User: Which surface of the bacterial DUF7678 domain-containing protein does this nanobody cover?

Target: MPEHTITTDCVWRNWLGGTVDSLPFAAKICDINSPDGIDNGRVLKLFLYTEDGEQELAAYERGWSIYPTGKQEASMDALIAYCATLPPADDWHIQAGGENPTLC

Starting nanobody: QVQLVETGGGLVQPGGSLRLSCTASPFNIRNAHMNWVRQAPGKGLEWLSGISAVMDIIYYADSVKGRFTISRDNAKNTLYLQMNSLQPDDTAVYFCAKDPKWWKGNPGDVGGMAFWGQGTQVTVSS

Expert: It covers strands rich in aromatic side chains, along with an acidic loop and the C-terminal tail. Every structure and outcome discussed here is computed, not measured. Numbering is sequential along each chain, not by an antibody scheme.

In CDR1, binder R30 forms salt bridges with target E56 and E61, and binder N31 hydrogen-bonds to target Y49. CDR2 rests against target W12, W15, F47 and the tail. In CDR3, binder W102 lies on target P24, F25 and Y49.

User: What does W102I do?

Expert: The modelled interaction gets stronger, and this becomes the parent sequence, the running best on which mutations are made and judged. Isoleucine keeps target Y49 and trades P24 and F25 for G53. Binder W103 settles onto target F25 and A26, perhaps because its smaller neighbour leaves room, and binder Y59 hydrogen-bonds to the backbone of target C104.

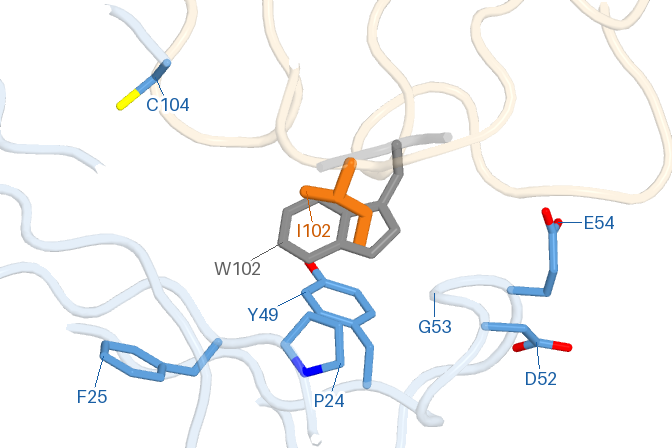
W102I near target P24, F25, Y49 and G53, with the old side chain gray, the new one orange and target residues blue. These views use one predicted model apiece and draw its polar contacts as dashes; only those that persist from model to model count as bonds in the text.

User: How about I57F in CDR2 with G105E in CDR3?

Expert: The pair is strongly disfavored by the calculation. In the parent sequence, binder I57 rests on target W12 and C104, and binder G105 grazes the tail. The variant cannot be placed reliably, so contacts cannot show which mutation is responsible.

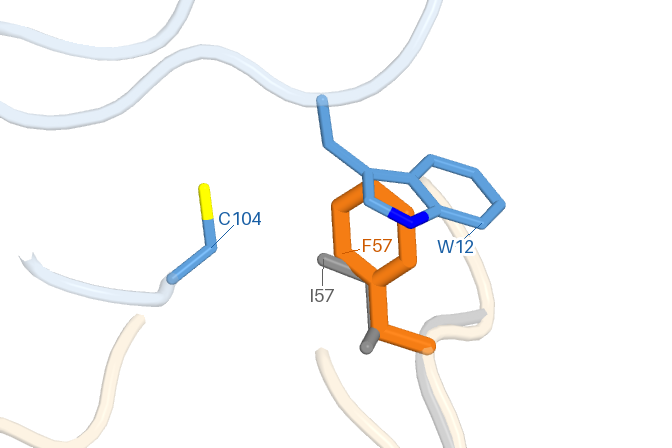
I57F, overlaid on the parent pose, beside target W12 and C104.

User: And I57K with P100R?

Expert: This step outperforms in silico, and both mutations carry forward. Lysine stays against target W12, as its long hydrocarbon stem allows, but leaves C104. In CDR3, arginine skims target D52 where proline skimmed E54. Binder M55 gains target C10, while binder N28 loses a hydrogen bond to target E56. Neither mutation can be credited alone.

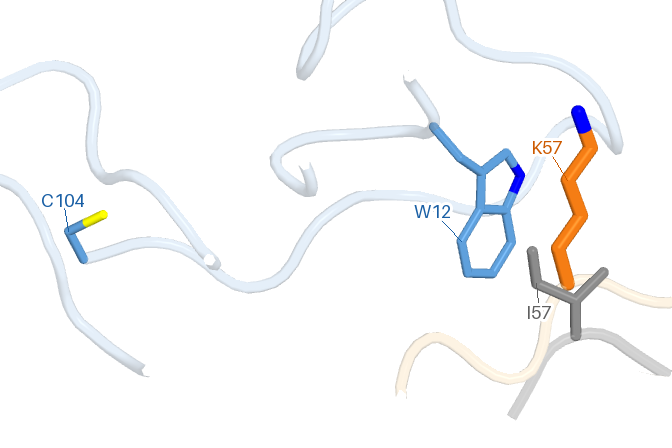
I57K beside target W12 and C104.

User: What happens with I102N?

Expert: It is predicted to destabilize the complex, so isoleucine stays. Asparagine exchanges packing against target Y49 for a hydrogen bond to E54. The pose shifts, and binder W103 loses its hydrogen bonds to the target backbone at G18 and F25, which probably outweighs the new bond.

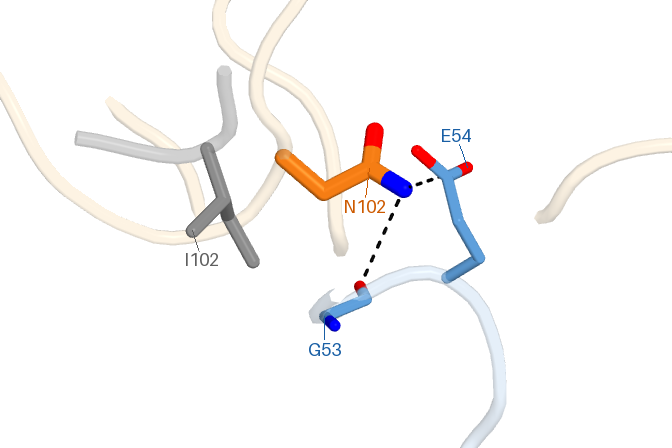
I102N near target G53 and E54, with the old binder overlaid on the new pose.

User: What about going back to tryptophan, I102W?

Expert: The modelled interaction gets much weaker. Isoleucine's contact with target Y49 gives way to an uncertain pose. The starting design accommodates tryptophan, so its cost may depend on the changes at binder positions 57 and 100.

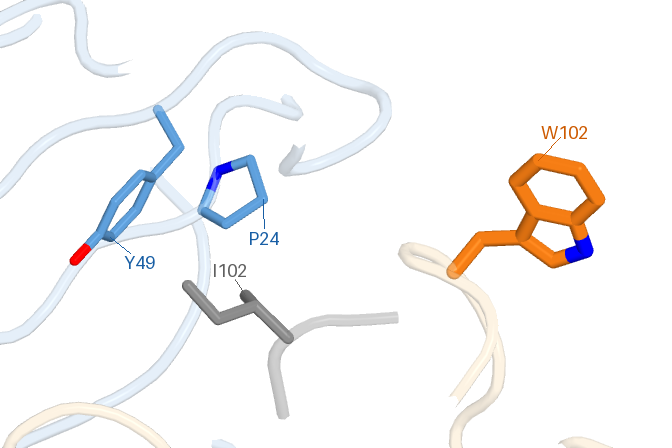
I102W, overlaid on the parent pose, near target P24 and Y49.

User: How do M55F and K57I fare in CDR2?

Expert: They underperform in silico and are dropped. Phenylalanine keeps methionine's contacts with target C10, W12 and W15, isoleucine keeps lysine's with W12, and both add target C104. The extra packing leaves the decline unexplained.

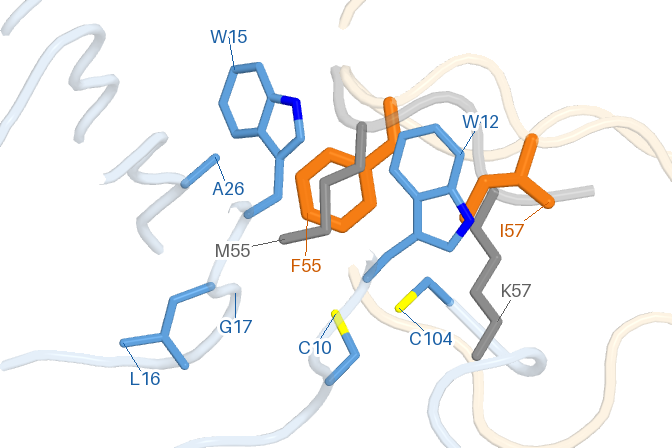
M55F and K57I among target C10, W12, W15 and C104.

User: What follows from D56E with I102R?

Expert: The calculation heavily disfavors this step. Binder position 56 only brushes target W12 either way. Arginine abandons target Y49 to lie against G53 and hydrogen-bond to its backbone. The binder shifts and its W103 loses target G17 and G18. The resemblance to I102N suggests that polar residues at 102 unsettle W103, though D56E may contribute.

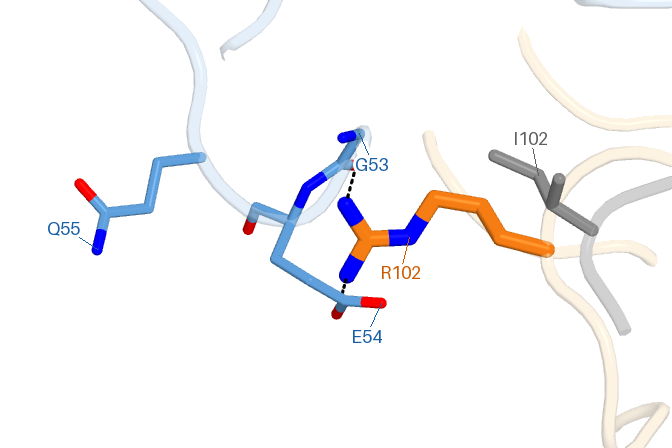
I102R near target G53, E54 and Q55, with the old binder overlaid on the new pose.

User: And M55F combined with I102R?

Expert: Together they are predicted to destabilize the complex severely. They replace side chains resting on target C10, W12, W15 and Y49, and no dependable pose emerges. Neither mutation is tested alone, so their shares are unknown.

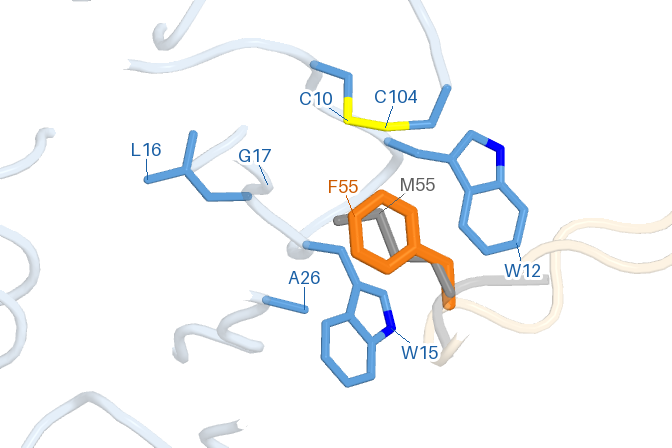
M55F near target C10, W12 and W15.

User: What about N28D with M55Y?

Expert: This variant underperforms by a wide margin in silico. Binder N28, in CDR1, only grazes target E56, whereas binder M55 nestles against target C10, W12 and W15. Charge repulsion or the rigid ring could be at fault, but there is no trustworthy pose to check.

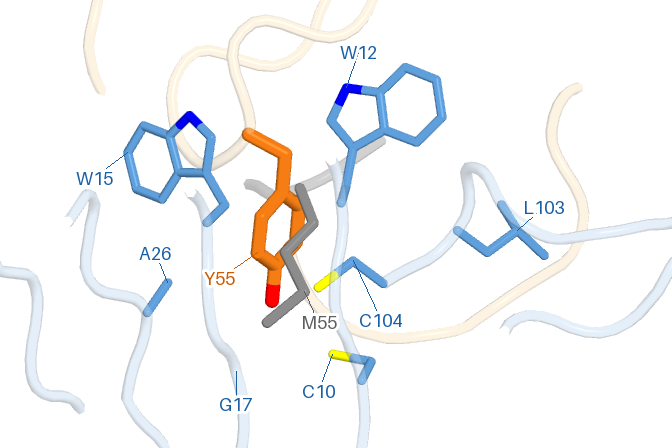
M55Y near target C10, W12 and W15.

User: What do N28L and K101R do?

Expert: The modelled interaction is essentially unchanged, and the parent sequence stays. Leucine brushes target E56 as asparagine does, and neither side chain at CDR3 position 101 makes a lasting contact.

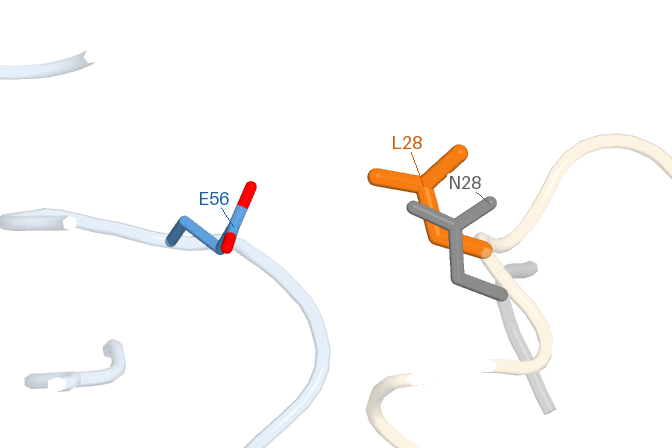
N28L beside target E56.

User: How does R100K compare?

Expert: Lysine is favored by the calculation and joins the parent sequence. Like arginine, it hardly reaches target D52, so its own contacts explain little. Binder N31 gains a hydrogen bond to target E56, which may help, although binder R30 also comes near the like-charged target K45.

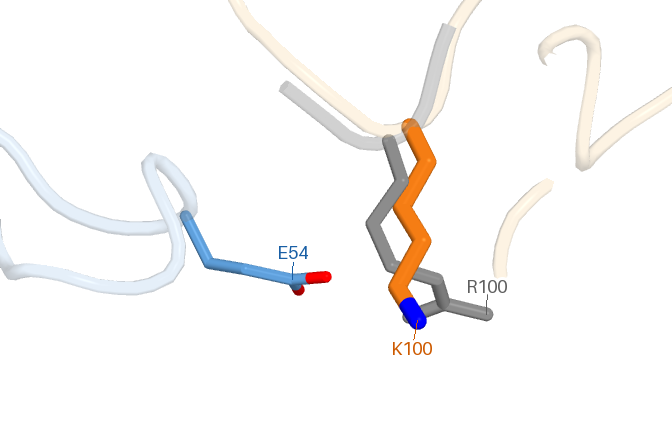
R100K near target E54.

User: And K57F?

Expert: The modelled interaction becomes far weaker, so lysine remains. The ring keeps target W12 and C104 and adds P101, while binder M55 loses target L16. Those changes hardly explain so large a drop, but together with the I57F pair they suggest that phenylalanine fits poorly here.

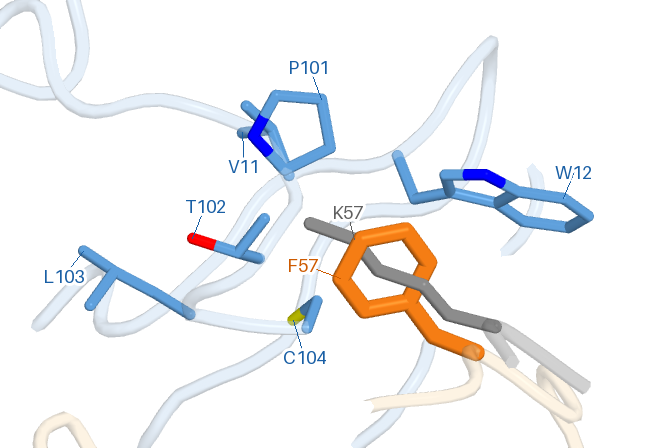
K57F among target W12, P101 and C104.

User: What comes of N28D with Y59W?

Expert: The pair is disfavored by the calculation and set aside. Aspartate puts negative charge near target E56, which loses its hydrogen bond with binder N31. Tryptophan replaces tyrosine's hydrogen bond to the target C104 backbone with packing. Either change could account for the loss.

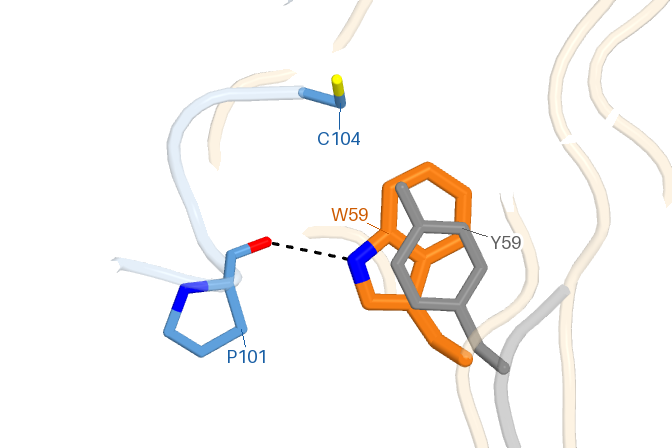
Y59W near target P101 and C104.

User: How about H33R in CDR1 with S52I in CDR2?

Expert: They are predicted to stabilize the complex, and both are kept. Histidine and serine scarcely reach target C104, whereas arginine hydrogen-bonds to its backbone and isoleucine presses against the residue. Their joint hold on the tail seems to outweigh lost contacts, including binder N31's hydrogen bond to target E56. Binder R30 also moves clear of target K45.

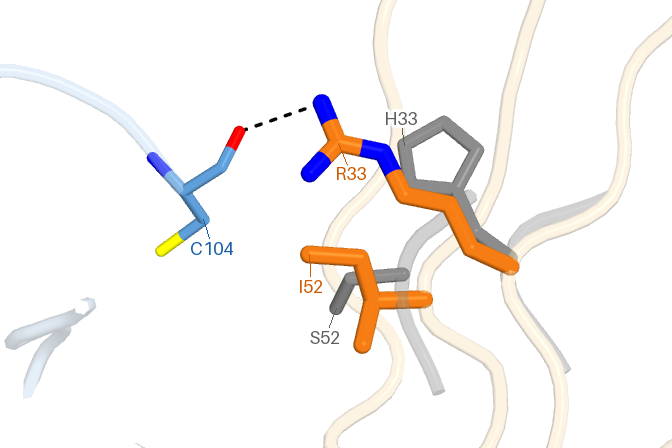
S52I and H33R around target C104.

User: What about I52Q with Y59H?

Expert: In silico, this step greatly underperforms the parent sequence. Histidine turns tyrosine's now faint contact with target C104 into a backbone hydrogen bond, but glutamine gives up isoleucine's packing there. That nonpolar contact may matter more, though the effects are not separated.

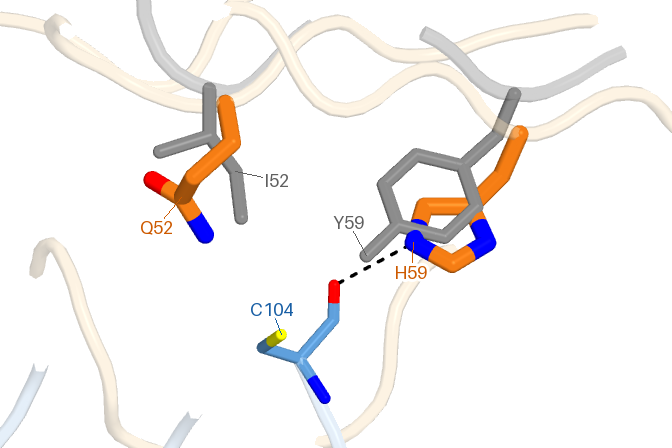
I52Q and Y59H around target C104.

User: And P26G?

Expert: The calculation shows no real preference, so proline stays. Neither residue at this CDR1 position keeps in touch with the target.

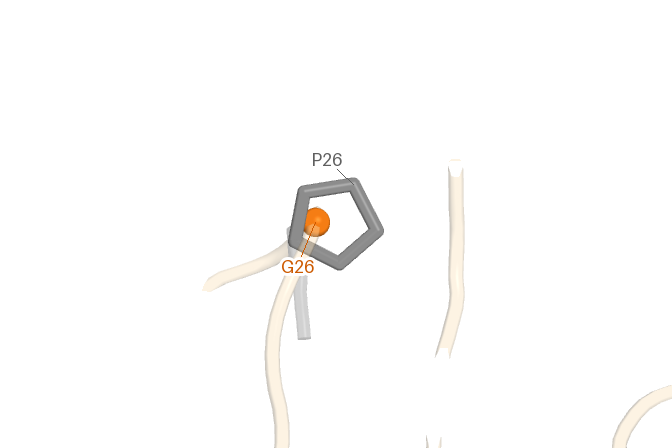
P26G, with no target residue close enough to draw.

User: Which design is best overall, and what does this target want from a binder?

Expert: The best carries H33R, S52I, I57K, P100K and W102I. It far outperforms the start in silico, and its interface is confidently predicted.

Final nanobody: QVQLVETGGGLVQPGGSLRLSCTASPFNIRNARMNWVRQAPGKGLEWLSGIIAVMDKIYYADSVKGRFTISRDNAKNTLYLQMNSLQPDDTAVYFCAKDKKIWKGNPGDVGGMAFWGQGTQVTVSS

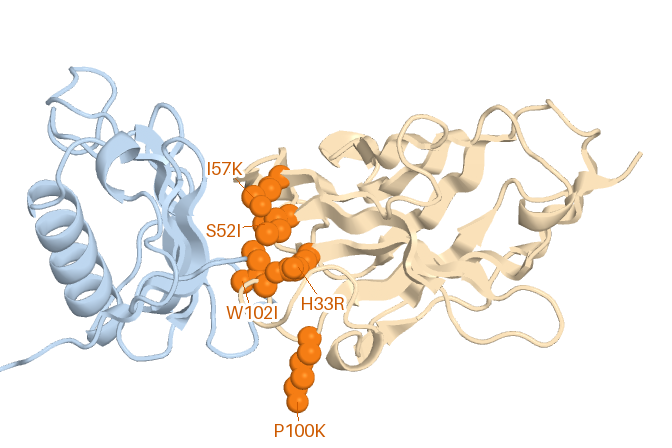
The whole final complex, with the target pale blue, the binder pale orange and side chains that differ from the start as orange spheres.

The predictions favor nonpolar contact with the strands. Binder W103 lies across target D9, C10, G17, G18 and A26 and hydrogen-bonds to the backbone at G18 and F25. Flexible binder M55 fits against target C10, W12 and W15, and binder V54 meets target F47.

Polar partners complete the modelled site: binder R30 and K98 form salt bridges with target E61 and E54, respectively, and binder N31 hydrogen-bonds to target Y49. At target C104, the predictions favor a long hydrogen-bond donor at binder position 33 together with a branched nonpolar residue at 52. They also prefer lysine at binder positions 57 and 100, and isoleucine at 102, apparently for how it lets W103 sit.

They disfavor phenylalanine at binder position 57 and tryptophan or asparagine at 102. Aromatics at 55, aspartate at 28, glutamine at 52 and arginine at 102 are also suspect, though seen only in paired mutations. An added contact does not by itself make the modelled interaction stronger, particularly when W103 loses its hold.